Designing a minibinder against an Apea-like HEPN domain-containing protein

The target is a bacterial Apea-like HEPN domain-containing protein, with the sequence: MKGTPSGPQIDPADWATLFTNFQTLVIATEGVLDYFLHPQSISNRPVMLNTLLQSLLWFHEGCKEPDDLRAVVDFAASLDALGKGRKVGGILTMLEARLGIVRTDPINGNLDAPTFKSVVQDIYEDGRSRAIHGTNNKIGHDWERTRALSETIARMALIACMDWSVANPTSNEPDDFKK

The starting binder is: MKEILEKYKEEAEKIISAASESLSEEDRKKFKEAVAEIAELIKNADEETFEEKEEKVLELLRAFIEFMVDYFRFKRR

Here is the predicted structure of the unmutated complex.
């Protein structure tokens, strides 16, 4: 965790609702871990729990990655898991549904800030391009800032999807994160 | 299994200690309770399955601890 208060600002009032119930986050985490440890147990939700598991593991890879560009790739993979591999469009639809954002809005109260759409495009397209080509197409780009944004968005998306999963305990369809 | 549970608790304490300035006493208690609940889940796991998945379980446990600590840090900002 970088711990800088002057990093990317994603401060809309709608963020506050993500942290209203720590116990919900614990319940979701226990469900994912229980599924991972007890694959032979009776589970009605293997697709949902595996999706949350994969997203969490990619998020963790991003957090421990020392190279900023590589970390962005990991956070993009975490988001893509929640969007069910439907790229920028799937991720944005999920973010709108789960976080209540509008993709064309600035990411914070600064009207000069990038939009959620442009940030997700940077995260996904640049991560995918780097993985495919092995090159940095945007030399001189502030990858430290992009990493901080991707981590924040991925963390919030994962929290919101875990929250949704607990509130909808019969769902085994991760595409529901977009509704 | 017992050795891995002790390693998990040790890692949790390291992360809590590193975040101590960011956590209130109440938040530290809630976090420790969550760590204990997750440890109980692992204790009840099938031993053969756990040994087969040991490395990935440790990675997952570390991810859960870090994610939970980040939750409390984010709440304070």

All structures and binding outcomes here are computed predictions, untested by experiment.

The first variant makes the replacement I42->K in helix 2 of the starting binder, which is the initial template (the best design so far) and has no reliable placement on the target. Predicted affinity falls. The variant cannot be placed either, so no contacts explain the result.

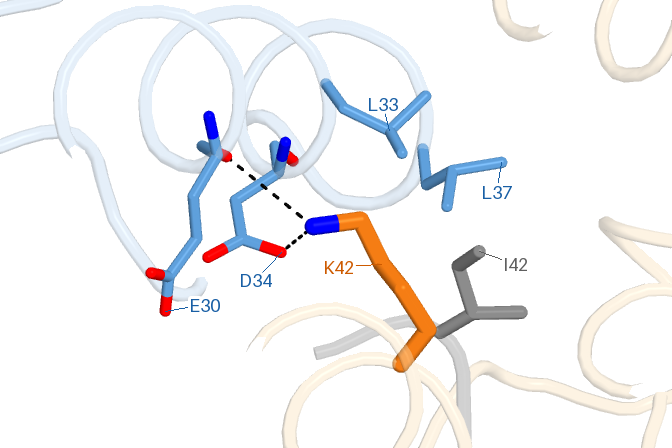
I42->K near target E30, L33, D34 and L37, with the old binder overlaid on the new pose, the old side chain gray, the new orange and target residues blue. Each close-up shows one of several predicted models, with close polar atoms joined by dashes; the text follows the consensus of the predictions, so the two can differ.

The next variant combines F72->D in helix 3 with R77->L in the terminal loop, neither site having defined contacts. The pair is predicted to impair binding. The pose remains uncertain, and the template stands.

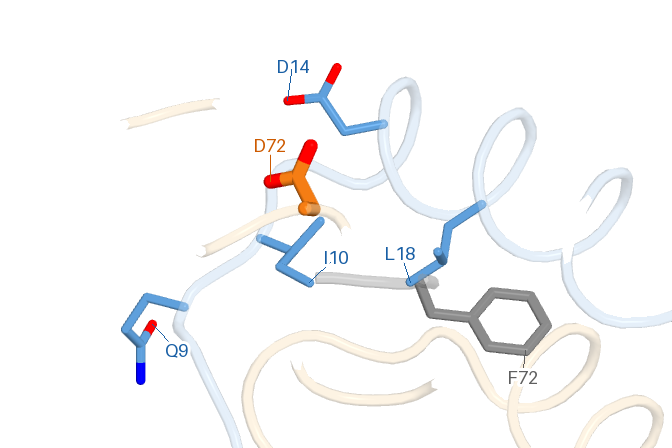
F72->D near target Q9, I10, D14 and L18, with the old binder overlaid on the new pose.

On the same unplaced template, K30->Q in helix 2 joins A63->G and Y71->D in helix 3. Together they are expected to reduce affinity. Again no dependable complex emerges to suggest why, and all three are dropped.

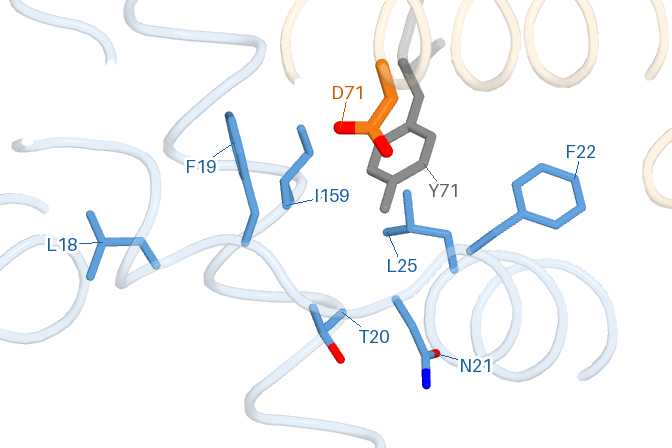
Y71->D among target residues including F19, N21, F22 and L25.

F67->L and K75->M alter two more helix 3 residues without assigned partners. Predicted affinity rises sharply, and this variant becomes the template. In a now credible pose, binder L67 nestles among target L56, F59, R155, L158 and M162, while binder M75 meets target F19. Leucine may fit this largely nonpolar pocket better than a bulky ring, although neither replacement is tested alone.

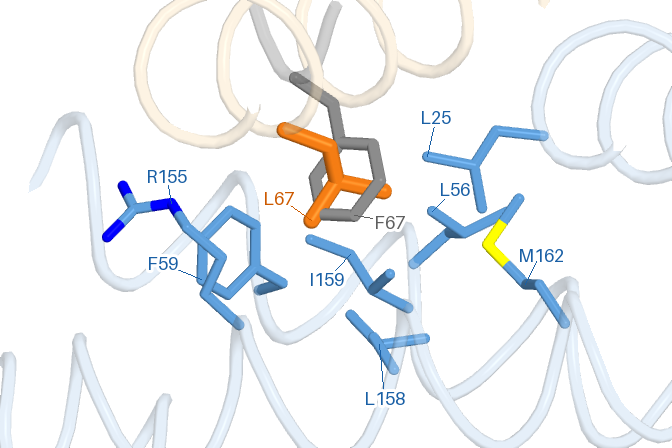
F67->L among target residues including L56, F59, R155, L158 and M162.

F74->M replaces a helix 3 ring that rests on target P12. The change is predicted to impair binding. Methionine contacts target W15 and M156 instead, perhaps a poor trade for a rigid ring against proline, so F74 stays.

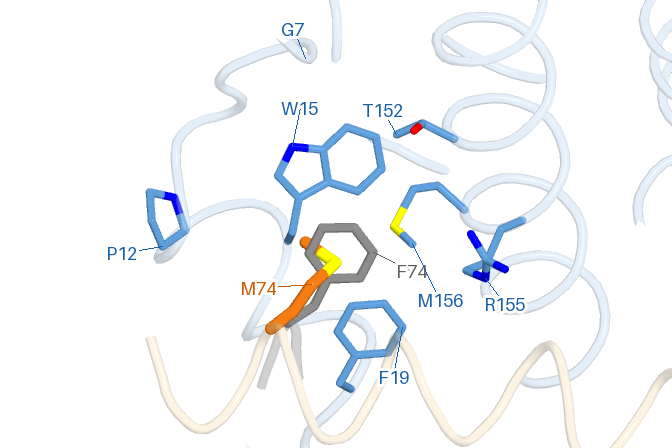
F74->M with target residues including P12, W15 and M156.

Three replacements come together in N44->G, R62->Q and R73->I. Binder N44 in helix 2 grazes target H38; in helix 3, R62 lies against target H60 and R73 has no lasting partner. The combination is expected to enhance affinity, and all three enter the template. Q62 adds a hydrogen bond to target H60, while contacts at the other two sites are unchanged. That bond is a plausible cause, though its contribution is not isolated.

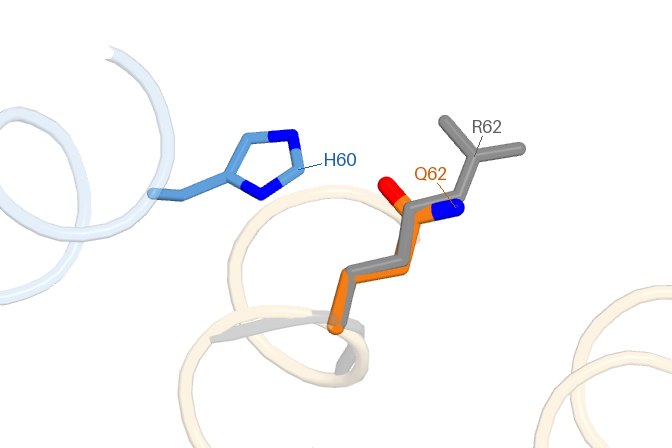
R62->Q beside target H60.

I42->H and Q62->D change a helix 2 residue that brushes target L33 and the glutamine bonded to target H60. Predicted affinity falls steeply, and both are discarded. H42 still only skims L33, and D62 touches H60 without the hydrogen bond. The binder also shifts, gaining contacts through L23 and K30 while its E66 parts from target H60. Either the lost bond or a polar ring beside leucine could be responsible.

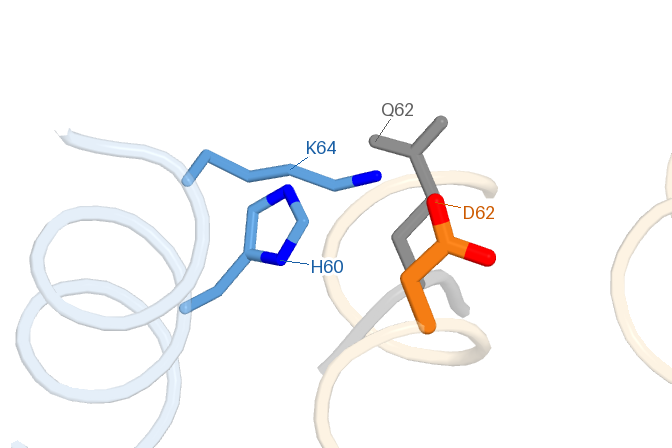
Q62->D with target H60 and K64.

I42->V shortens the same isoleucine, with its marginal contact to target L33, by one carbon. This is predicted to improve binding greatly, and the template takes it up. V42 sits against target L37, binder I38 reaches target E30, and binder F64 and L67 both reach target L25. L67 gives up target M162 and a backbone hydrogen bond to target R155. A smaller, still nonpolar side chain probably lets both helices settle more favorably.

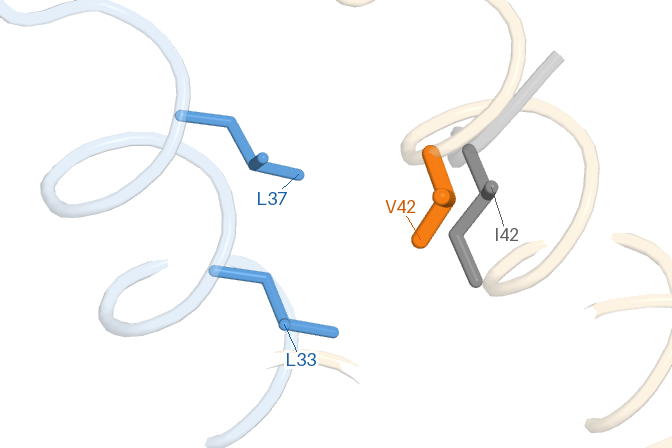
I42->V with target L33 and L37.

In helix 3, M68->Y replaces a methionine that leans on target F22. A large fall in predicted affinity follows. Tyrosine keeps F22, touches target L25, and hydrogen bonds to target T29 and the L25 backbone. However, binder F31 and F64 lose target F22, and binder L60 loses target V32. The ring seems to make its contacts at its neighbors' expense, and M68 is retained.

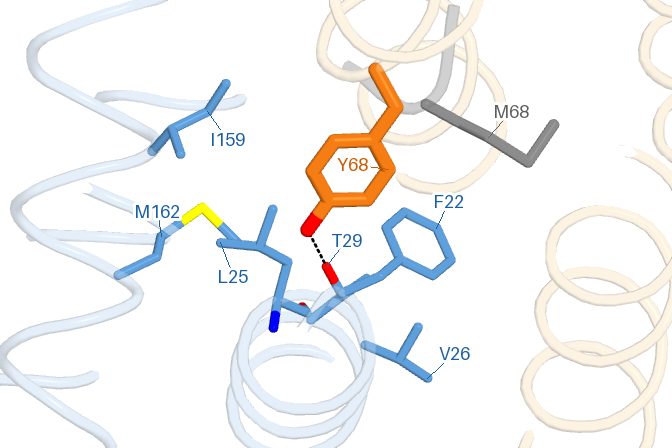
M68->Y among target residues including F22, L25, V26 and T29.

Q62->K and R77->S remove the amide bonded to target H60 and the terminal arginine lying on target P5. The pair is expected to reduce affinity and is not kept. K62 touches H60 without a hydrogen bond, S77 finds no stable partner, and binder V42 loses target L37. Any of these losses could contribute.

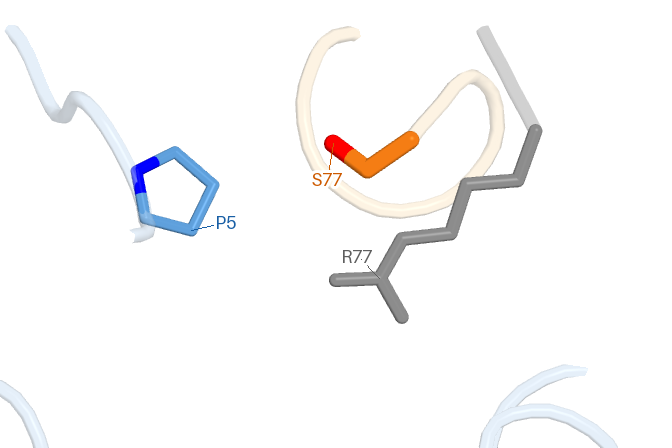
R77->S near target P5, with the old binder overlaid on the new pose.

V57->L enlarges a helix 3 residue seated against target F36 and L37. Predicted affinity drops, so the template keeps valine. Leucine holds both partners, but binder F31, V42 and L60 lose target F22, L37 and V32, respectively. The added bulk may disturb the surrounding fit.

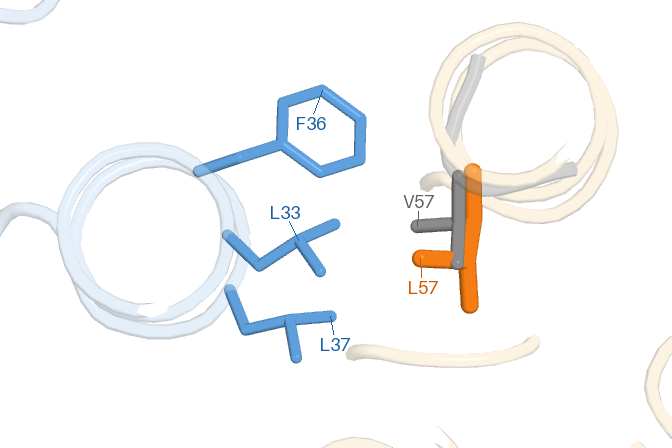
V57->L with target L33, F36 and L37.

E66->V replaces a helix 3 glutamate that hydrogen bonds to target H60 and also contacts target C63. It is predicted to impair binding and is set aside. Valine keeps only C63. Although binder A63 now touches H60, that apparently does not make up for the polar bond.

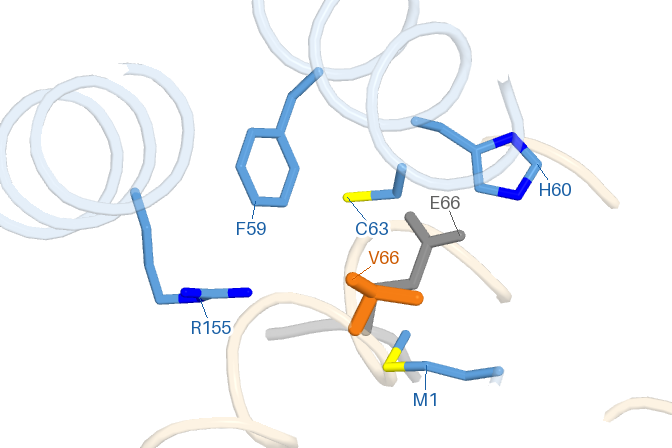
E66->V with target residues including F59, H60 and C63.

V57->A trims the valine that meets target F36 and L37. This is expected to reduce affinity. Alanine hardly reaches either partner, and binder F31 and F64 lose target F22. With leucine also disfavored, the site seems to call for an intermediate size, and valine remains.

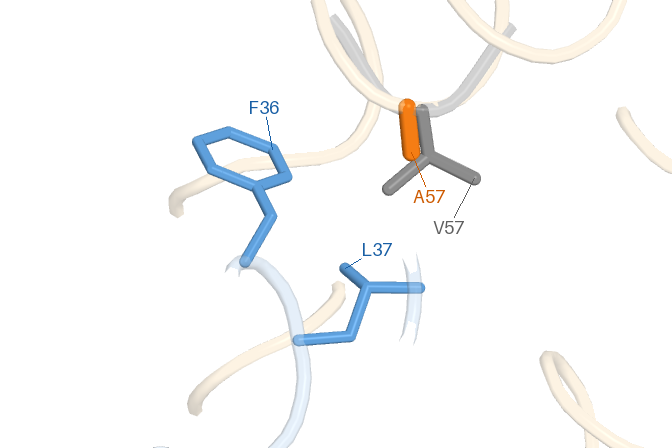
V57->A beside target F36 and L37.

K30->V and V42->Y both lie in helix 2, where K30 has no persistent contact and V42 rests on target L37. Predicted affinity falls heavily, leaving the template unchanged. V30 gains target F19, but Y42 loses L37 and only grazes target L33, while binder I38 and L41 lose target E30 and D34. Tyrosine is plausibly too large here, though V30 may share the blame.

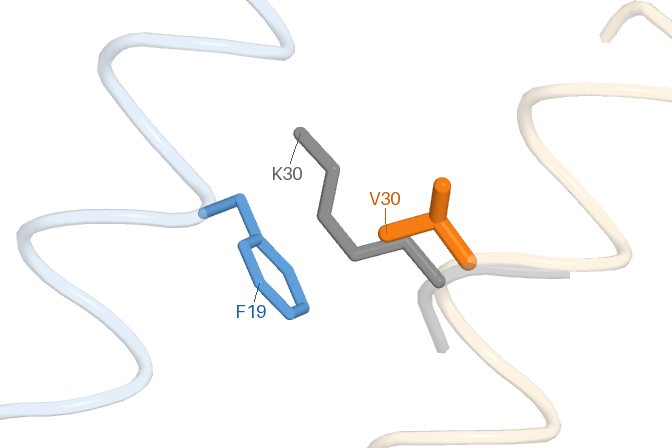
K30->V near target F19, with the old binder overlaid on the new pose.

E37->K reverses the charge of a helix 2 glutamate lying against the similarly negative target E30. The replacement is predicted to impair binding, so E37 stays. Lysine forms a salt bridge with E30, while binder L67 loses target I159. These contacts do not clearly explain the result, though exposed salt bridges often contribute little.

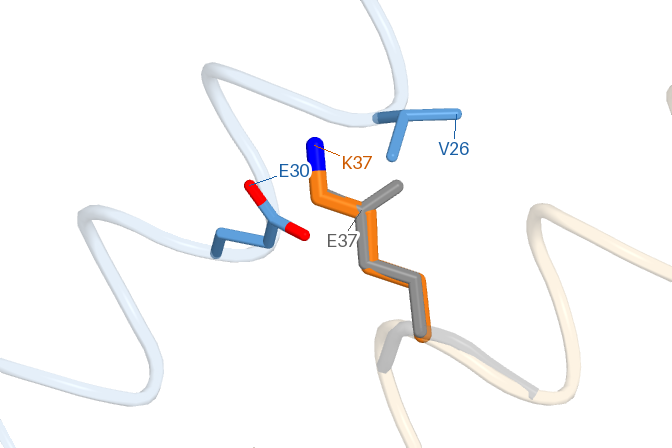
E37->K with target V26 and E30.

The best design overall carries I42->V, N44->G, R62->Q, F67->L, R73->I and K75->M. Its interface is confidently modelled, and its predicted affinity is far above that of the start.

Its sequence is: MKEILEKYKEEAEKIISAASESLSEEDRKKFKEAVAEIAELVKGADEETFEEKEEKVLELLQAFIELMVDYFIFMRR

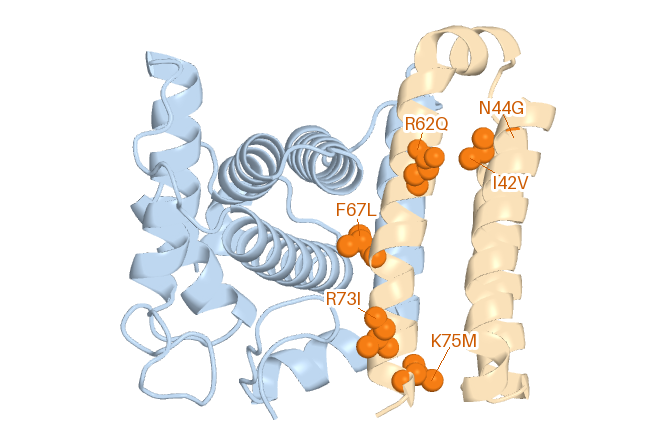
The final complex, with the target pale blue, the binder pale orange and side chains that differ from the start as orange spheres.

The predictions favor a mostly nonpolar face built from binder helices 2 and 3. Binder F31, A34, F64, M68 and Y71 surround target F22, and binder I38 and L41 cover the target helix around E30. Binder L60 lies among target V32, L33, F36, L53, L56 and L57. Leucine at binder position 67, introduced together with M75, occupies the pocket lined by target L25, F59, R155, L158 and I159. Beside target L37, compact valines are preferred at binder positions 42 and 57, while target H60 appears to want hydrogen bonding partners such as binder Q62 and E66.

The same predictions argue against extra bulk at binder positions 42, 57 and 68, against shrinking 57 to alanine, and against giving up the bonds to target H60. They also favor keeping binder F74 and E37. A new hydrogen bond or salt bridge is no assurance of higher predicted affinity, particularly when packing elsewhere is lost.